Mutations in a minibinder against a flavin reductase like domain-containing protein

The target is a flavin reductase like domain-containing protein from Phycisphaerae.

Target sequence: MSEFTPYTQTIHNALRCLPASTFVLTCAHDQYRDGLITKWVQRCSDEPPMLVVAIKKGQAIEPMLRDARAFALCMVPNGDRRMIRLFGRQHEPDDDPFLAAPITTAVTGMPILTQSLAWFDCLLEGHLSPDSDSRLYLGQVVAAHVHPSVSSSLFGSSDSIAPPSHDDLSEKRPRKAKSKSST

Starting binder sequence: GVEELLRELRRLLSPGLANLVLKAVRYMQSAGASDAEIEELLREIIAQYLSGEPSVAVFAFKDRNGEPIYIIVYVPKPEEDAKRFAEQAR

Predicted starting complex, target first:
Amino acid sequence: MSEFTPYTQTIHNALRCLPASTFVLTCAHDQYRDGLITKWVQRCSDEPPMLVVAIKKGQAIEPMLRDARAFALCMVPNGDRRMIRLFGRQHEPDDDPFLAAPITTAVTGMPILTQSLAWFDCLLEGHLSPDSDSRLYLGQVVAAHVHPSVSSSLFGSSDSIAPPSHDDLSEKRPRKAKSKSST
Amino acid sequence: GVEELLRELRRLLSPGLANLVLKAVRYMQSAGASDAEIEELLREIIAQYLSGEPSVAVFAFKDRNGEPIYIIVYVPKPEEDAKRFAEQAR
């Protein structure tokens, strides 16, 4: 053993133990729209339901977020090479990565990838700028979707011998969805 | 109907919250929600607002493809609703 992992690499490897889903952060303002792939997303409030996303300072999408005051987070499979290709780099001003990916909109009007495993439509509540390389953007969730196949894998597999993984966001429902029976 | 409930919401809620609810209604309509489903959400928001306690109205419906969609509206206390609107206007 002739070498040790540098201190920075050792901390990085330890931090990678934190479970993280992959998201495409999306935004649109006026005639422009953009997206950024990231794993730096976490629940940060139940009432109201909120998410935080950390974005490295200087990303081109940041001014758009503040102007639109809204964004969406579209969960995609980890290691999705197509999503990495489309949203993993800065685009030329006239490139529109959403031309290659079907989208819809929900409450805020932000682009939503229709093929996502789940999506969260958010109002931007604000941002924090700690003395670090990143800003934290706080989103209040105003609409959401989870693909039924994700929900089914938690509850419905009678063919599974091993217990299924419960990393799915839909595993727990803390409150009644409505105050009365559905119609 | 829906228009009458929206008019009531505009009278009760801050302009910011009322606009969010209007956007939710527009989305629900475009996604295939019935007027009855939309009225149920609006009545719940009104009831929660008049209660004077903060709460979250969560409403689930299925879109035209049968996919479950959740609409989530945080309903603050009326005094906090007014304060939040004033802060957004700054």
């Amino acid at each position: 053993m002739s070498e040790f992992t540098p201190y920075t690499q050792t901390i990085h490897n330890a931090l990678r133990c934190l479970p993280a889903s992959t998201f495409v952060l999306t935004c649109a303002h006026d005639q422009y729209r953009d997206g950024l792939i990231t794993k730096w997303v976490q629940r940060c409030s139940d009432e109201p339901p909120m998410l935080v996303v950390a974005i490295k300072k200087g990303q081109a999408i940041e001014p758009m977020l503040r102007d639109a005051r809204a964004f969406a987070l579209c969960m995609v499979p980890n290691g999705d090479r197509r999503m990495i290709r489309l949203f993993g780099r800065q685009h030329e001003p006239d490139d529109d990565p959403f031309l290659a990916a079907p989208i819809t909109t929900a409450v805020t009007g932000m682009p939503i990838l229709t093929q996502s495993l789940a999506w969260f439509d958010c109002l931007l509540e604000g941002h924090l700028s700690p003395d670090s390389d990143s800003r934290l953007y706080l989103g209040q969730v105003v609409a959401a979707h989870v693909h039924p196949s994700v929900s089914s894998s938690l509850f419905g597999s009678s063919d599974s011998i091993a217990p299924p993984s419960h990393d799915d966001l839909s595993e727990k429902r803390p409150r009644k969805a409505k105050s009365k029976s559905s119609t | 109907g829906v228009e009458e409930l929206l008019r009531e919401l505009r009278r009760l809620l801050s302009p910011g919250l009322a606009n969010l609810v209007l956007k939710a209604v527009r989305y629900m309509q475009s996604a295939g929600a019935s007027d009855a489903e939309i009225e149920e959400l609006l009545r719940e928001i009104i009831a929660q607002y008049l209660s004077g306690e903060p709460s979250v109205a969560v409403f689930a419906f299925k879109d035209r493809n049968g996919e479950p969609i959740y609409i989530i509206v945080y309903v603050p206390k009326p005094e906090e609703d007014a304060k939040r609107f004033a802060e957004q206007a700054r």

Every structure and binding effect described here is computed, not measured.

Q: Is the interaction likely to be reinforced by tyrosine in place of the binder's Ile69 and valine in place of its Arg84? Ile69, on strand 2, rests against the target's Trp119 and His145. Arg84, on helix 4, forms a salt bridge with target Glu125 and a hydrogen bond to Gln140.

A: No, it is likely to be severely undermined, and the starting design remains the baseline. The variant cannot be placed reliably on the target. Valine cannot make arginine's polar contacts, and tyrosine may be too bulky, so either mutation could be responsible.

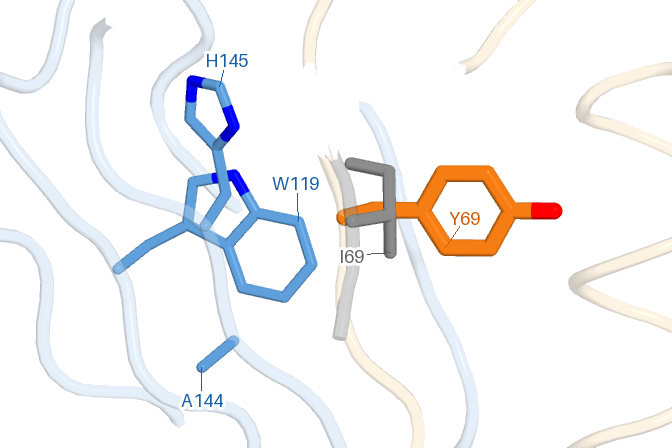
Tyrosine (orange) in place of Ile69 (gray), with the variant laid onto the earlier pose beside target Trp119, Ala144 and His145 (blue). Throughout, dashed lines are the polar contacts of just the one model drawn; the description keeps to bonds found in a majority of the models.

Q: Could valine in place of Tyr70 give the binder a tighter hold? This strand 2 residue lies against target Ala144, and their backbones share a hydrogen bond.

A: No, a looser hold is predicted, so Tyr70 stays. The backbone bond survives but the packing against Ala144 disappears, which suggests that the ring adds something that strand pairing alone cannot supply.

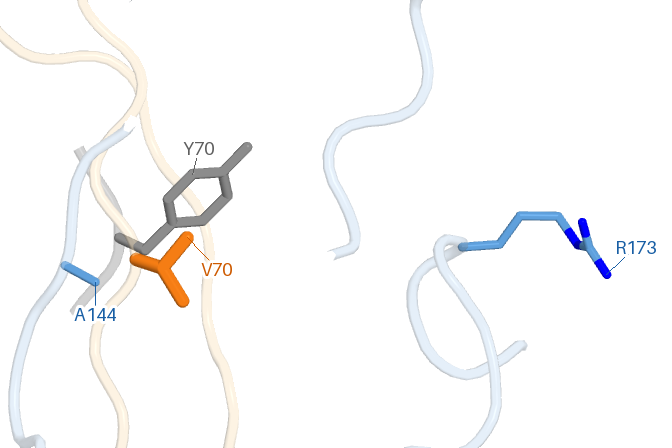
Valine in place of Tyr70, with target Ala144 and Arg173.

Q: Is histidine in place of Leu20, together with valine in place of Ile71, affinity-enhancing, affinity-reducing or affinity-neutral? Leu20, on helix 2, sits against target Leu123 and Val142, while Ile71, on strand 2, only grazes target Val107, Val142 and Ala143.

A: Strongly affinity-reducing in the prediction, and neither mutation is kept. No dependable binding arrangement emerges. A polar histidine probably suits this hydrophobic patch poorly, though its effect cannot be separated from that of shortening Ile71.

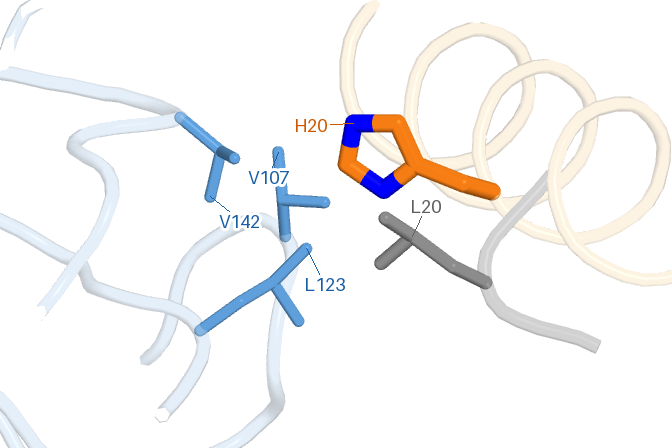
Histidine in place of Leu20, with target Val107, Leu123 and Val142.

Q: Suppose someone claims that asparagine in place of Val56 makes a better binder than the baseline. Val56, on strand 1, touches Glu47 and Pro49 in a target loop. Agree or disagree?

A: Agree, it is predicted to bind far better, and it becomes the baseline. Asn56 still lies against target Glu47, hydrogen bonds to it through its own backbone, and also bonds to the backbone of target Asp46. The acidic loop seems to favor a small polar neighbor, enough to outweigh a lost contact between binder Ile72 and target Val141.

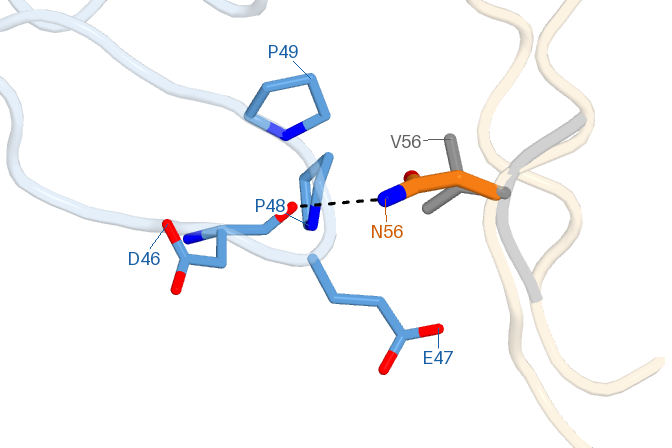
Asparagine in place of Val56, with target Asp46, Glu47, Pro48 and Pro49.

Q: Should tryptophan in place of Tyr27 be considered a downgrade from the baseline? The tyrosine, on helix 2, leans on the target loop at Ala106 and Val107.

A: Yes, a large predicted downgrade, so Tyr27 is retained. Tryptophan keeps both contacts and adds a hydrogen bond to the backbone of target Thr105, but the binder shifts and its Pro68 loses a backbone hydrogen bond to target His145. The larger ring may fit awkwardly, although the contacts do not explain so steep a drop.

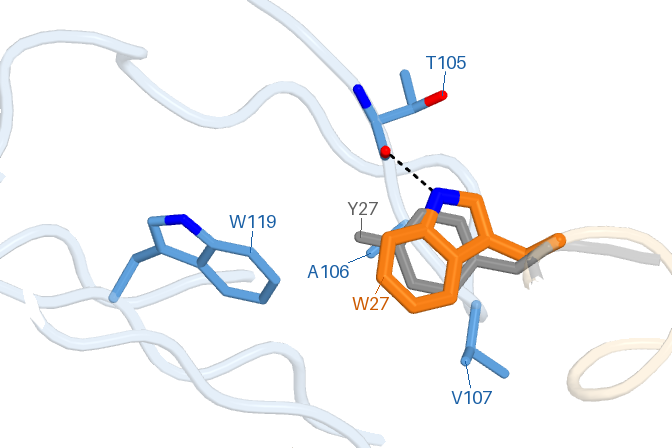
Tryptophan in place of Tyr27, with the old binder laid onto the new pose beside target Thr105, Ala106, Val107 and Trp119.

Q: Is binding worse or better with valine in place of Pro68 and tyrosine in place of Phe85? Pro68, on strand 2, bonds through its backbone to target His145, and Phe85, on helix 4, has no lasting contact with the target.

A: Better, as modelled, and both mutations join Asn56 in the baseline. Tyr85 hydrogen bonds to target Gln140, while Val68 merely brushes target Ala144 and His145. The binder resettles, bringing its Arg84 against target Pro48 and its Glu87 into a salt bridge with target Arg69. Closer engagement of helix 4 is a plausible cause, but this step isolates neither mutation.

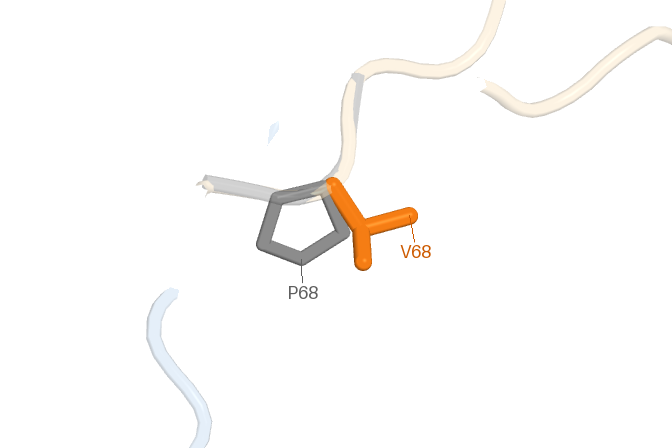
Valine in place of Pro68, with the old binder laid onto the new pose and no target residue near enough to be drawn.

Q: Is the interaction likely to be reinforced by tryptophan in place of Gln88, a helix 4 residue that touches target Leu123?

A: No, it is likely left about as it is, and Gln88 stays. In a shifted pose, the indole spreads over target Leu123, Leu124 and Glu125, and the residue hydrogen bonds to the backbone of target Arg69. Why these additions bring no gain is unclear.

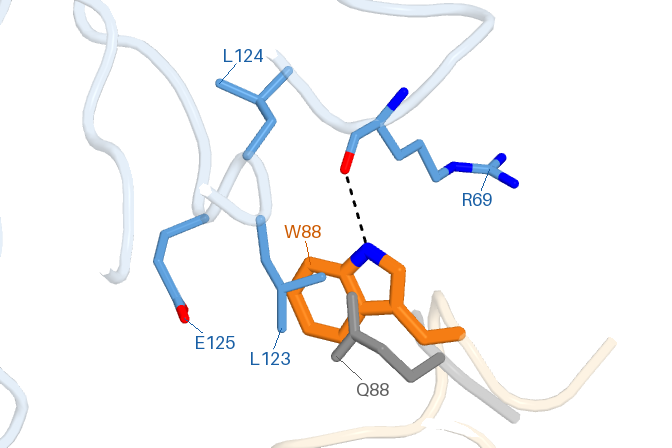
Tryptophan in place of Gln88, with target Arg69, Leu123, Leu124 and Glu125.

Q: Could arginine in place of Lys23 and phenylalanine in place of Gln88 tighten the binder's hold? Lys23, on helix 2, just reaches target Val107, and Gln88 meets target Leu123.

A: No, the computed hold stays similar, and neither is adopted. The binder moves, with Arg23 skimming target Val107 and Thr108, and Phe88 lying against target Arg69 and Leu123. Position 23 may be too peripheral to matter, and a ring at 88 again shows no evident benefit.

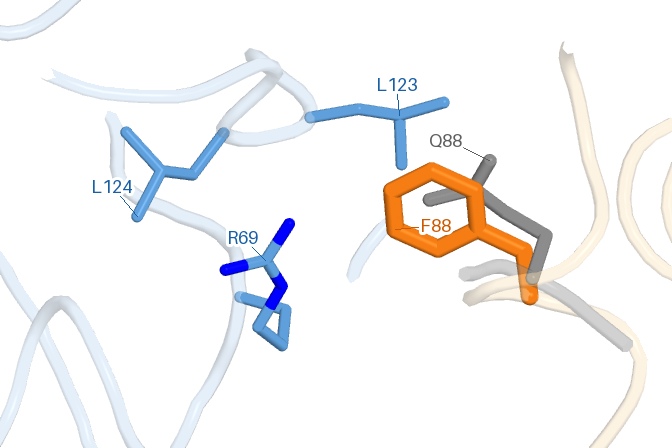
Phenylalanine in place of Gln88, with target Arg69, Leu123 and Leu124.

Q: How should leucine in place of Ala24, with valine in place of Ala57, be categorized for affinity: enhancing, reducing or neutral? Ala24, on helix 2, contacts target Val107, while Ala57, on strand 1, has no regular target partner.

A: Affinity-neutral by prediction, so the baseline stands. The pose adjusts, but Leu24 meets the same Val107 and Val57 still does not engage the target. The extra hydrophobic bulk apparently finds little new surface to cover.

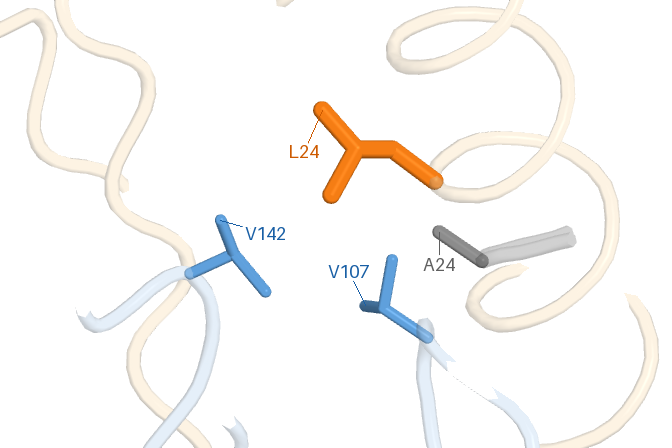
Leucine in place of Ala24, with target Val107 and Val142.

Q: The claim is that arginine in place of Glu44 and asparagine in place of Glu67 improve on the baseline. Glu44, on helix 3, makes no consistent target contact, and Glu67, on strand 2, both touches and hydrogen bonds to target His145. Agree or disagree?

A: Disagree; predicted binding is about equal, and both glutamates stay. Arg44 finds no partner, and Asn67 touches His145 without the hydrogen bond. As the binder shifts, the backbone of its Val68 bonds to that histidine, which may compensate.

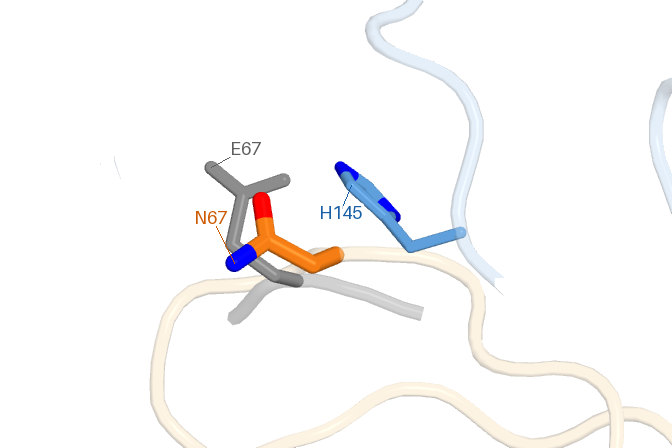
Asparagine in place of Glu67, with target His145.

Q: Would glutamate in place of Val68 count as a downgrade? This strand 2 valine makes only glancing contact with target Ala144 and His145.

A: No, it is computed to be essentially a lateral move, and Val68 remains. In the altered pose Glu68 hydrogen bonds to His145 through its backbone, so the choice of side chain here seems to matter little.

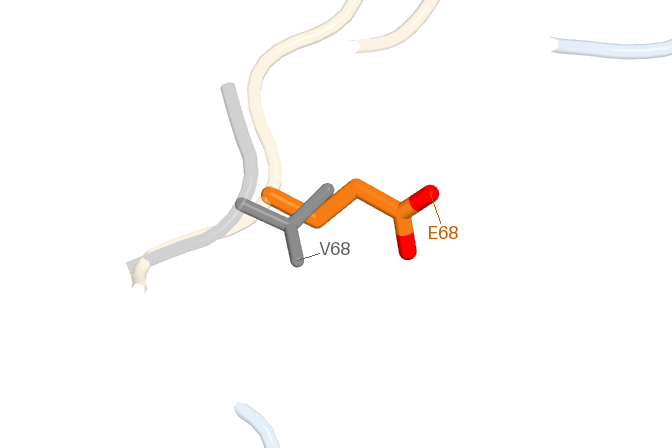
Glutamate in place of Val68, with no target residue close enough to be shown.

Q: Is binding worse or better with lysine in place of Arg90? This residue, at the binder's tail, lies against target Arg69, putting two positive charges close together.

A: Neither; expected binding is about unchanged, and Arg90 is kept. The pose shifts and Lys90 has no persistent target contact. Relief from repulsion may offset the lost packing, or the tail may simply contribute little.

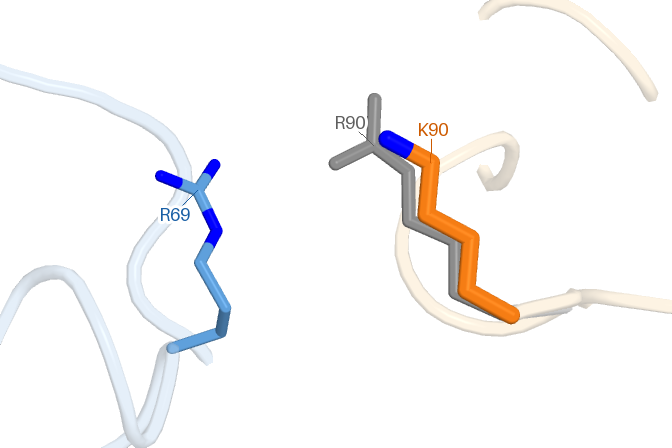
Lysine in place of Arg90, with target Arg69.

Q: Are phenylalanine in place of Ala24 and arginine in place of Asn56 likely to reinforce the interaction? Ala24 touches target Val107, while Asn56 bonds to the backbone of target Asp46 and rests against Glu47.

A: No, they are likely to undermine it greatly, and both are set aside. Phe24 reaches target Val107 and Val142, and Arg56 keeps the Asp46 bond while forming a salt bridge with Glu47. Yet the binder moves, parting its Leu20 from target Val142 and its Gln88 from target Leu123. One or both larger side chains may gain local contacts at the expense of the overall fit.

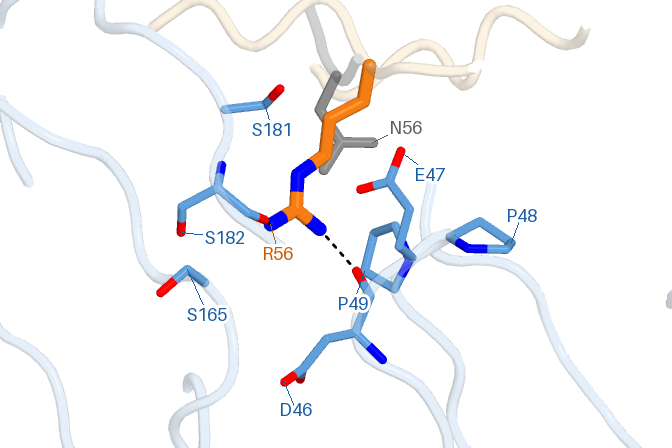
Arginine in place of Asn56, with target residues including Asp46, Glu47, Pro48 and Pro49.

Q: Could the binder gain a tighter hold from methionine in place of Glu44, the helix 3 residue with no regular target partner?

A: No, the modelled hold is much the same, and the baseline is unchanged. Despite a shift in pose, methionine does not engage the target either. As with arginine here, the position appears to lie outside the working interface.

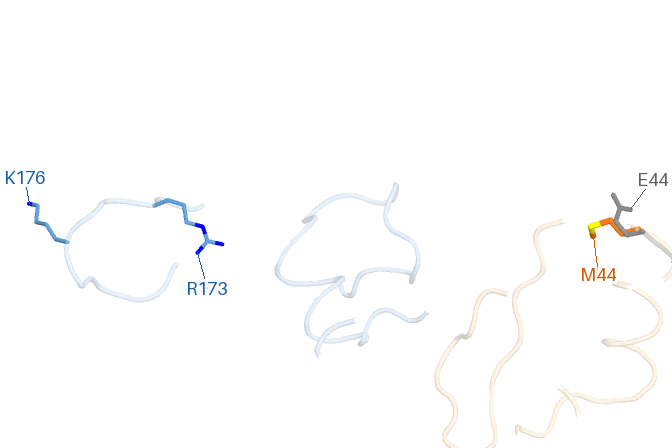
Methionine in place of Glu44, with target Arg173 and Lys176.

Q: Does phenylalanine in place of Ile71 class as affinity-enhancing, affinity-reducing or affinity-neutral? From strand 2, the isoleucine lightly brushes target Val107, Val142 and Ala143.

A: Affinity-reducing, as computed, so Ile71 stays. The ring settles against Val107 and Ala143, but the binder is displaced: its Ala24 leaves Val107, and its Ile72 loses packing against Val142 and Ala143. The phenylalanine probably acts as a wedge where there is little room.

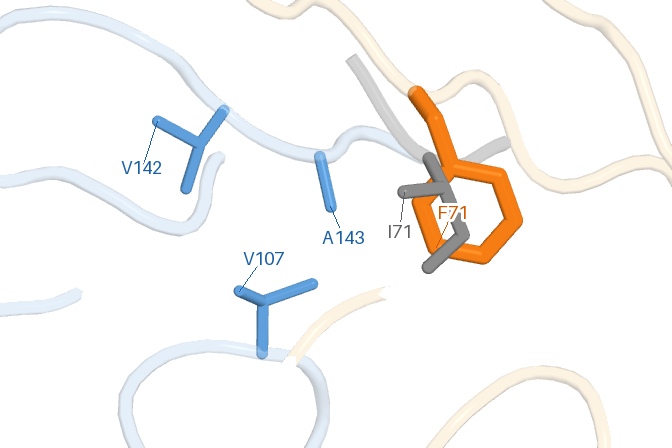
Phenylalanine in place of Ile71, with target Val107, Val142 and Ala143.

Q: Consider the claim that leucine in place of Glu67 makes a better binder. The glutamate lies against target His145 and hydrogen bonds to it. Agree or disagree?

A: Disagree; the two are predicted to be about equal, and Glu67 remains. Leucine keeps the packing but loses the bond, while the binder shifts and its Val68 backbone bonds to His145. Together with the asparagine variant, this suggests that the glutamate's bond is replaceable.

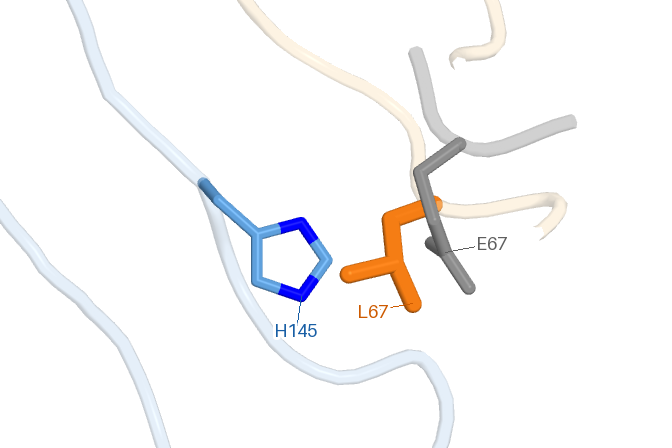
Leucine in place of Glu67, with target His145.

Q: Should histidine in place of Gln88, which rests on target Leu123, be regarded as a downgrade?

A: No, the prediction is a sideways move, and Gln88 is retained. With the pose adjusted, His88 touches target Arg69 and Leu123 and hydrogen bonds to the backbone of Leu124. Like the tryptophan and phenylalanine variants, it points to a tolerant position where added contacts earn little.

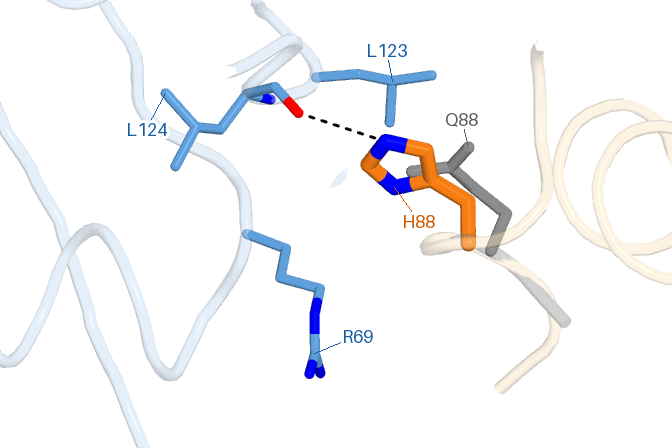
Histidine in place of Gln88, with target Arg69, Leu123 and Leu124.

Q: Is binding worse or better with glutamine in place of Asn56 and histidine in place of Tyr85? Asn56 touches target Glu47 and bonds to the Asp46 backbone, and Tyr85 hydrogen bonds to target Gln140.

A: Worse, as predicted, and neither is carried forward. Gln56 retains only the Glu47 contact, and His85 has no stable partner. The binder shifts, and its Arg84 loses its links to target Pro48, Glu125 and Gln140. Side chain reach may matter as much as polarity, though the loss cannot be assigned to one mutation.

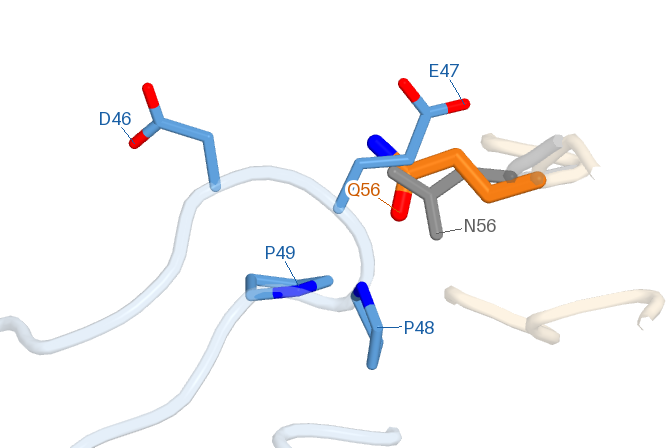
Glutamine in place of Asn56, with the old binder laid onto the new pose beside target Asp46, Glu47, Pro48 and Pro49.

The best design overall carries asparagine in place of Val56, valine in place of Pro68 and tyrosine in place of Phe85. It is predicted to bind far better than the starting design, and its interface is modelled with confidence.

Final binder sequence: GVEELLRELRRLLSPGLANLVLKAVRYMQSAGASDAEIEELLREIIAQYLSGEPSNAVFAFKDRNGEVIYIIVYVPKPEEDAKRYAEQAR

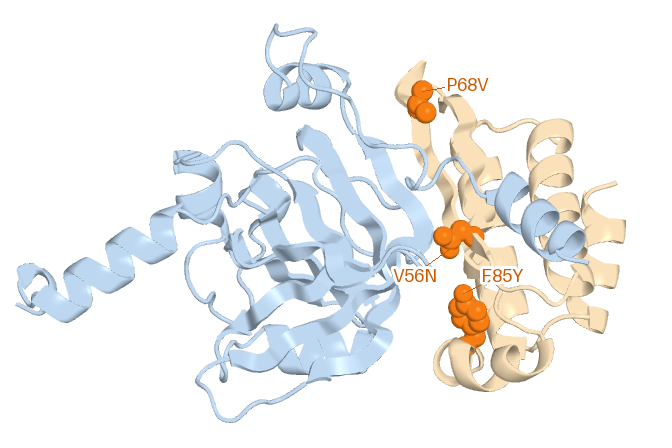
The whole final complex, with the target in pale blue, the binder in pale orange and the side chains that differ from the start as orange spheres.

Against this target, the predictions favor a binder strand that pairs with the target's own, with Tyr70 and Ile72 bonding to the backbones of target Ala144 and Val142. On that binder strand, tyrosine is preferred to valine at 70, and Ile69 lies against target Trp119 and His145. Alongside it, the binder's Leu20, Ala24 and Tyr27 offer hydrophobic surface to target Leu123, Val142 and Val107.

The clearest predicted gain comes from a short polar side chain, asparagine, at binder position 56, where it reaches the backbone of target Asp46. On helix 4, the favored design pairs Arg84 with target Glu125 and Gln140, Tyr85 with target Gln140, and Glu87 with target Arg69, although no step tests these individually.

The predictions argue against bulkier rings at binder positions 27 and 71. Less certainly, since the mutations come in pairs, they also disfavor histidine at 20 or 85, a ring at 24 or 69, longer side chains at 56 and loss of the arginine at 84. Positions 44, 67, 68, 88 and 90 appear tolerant of change, and extra contacts alone are no assurance of better predicted binding.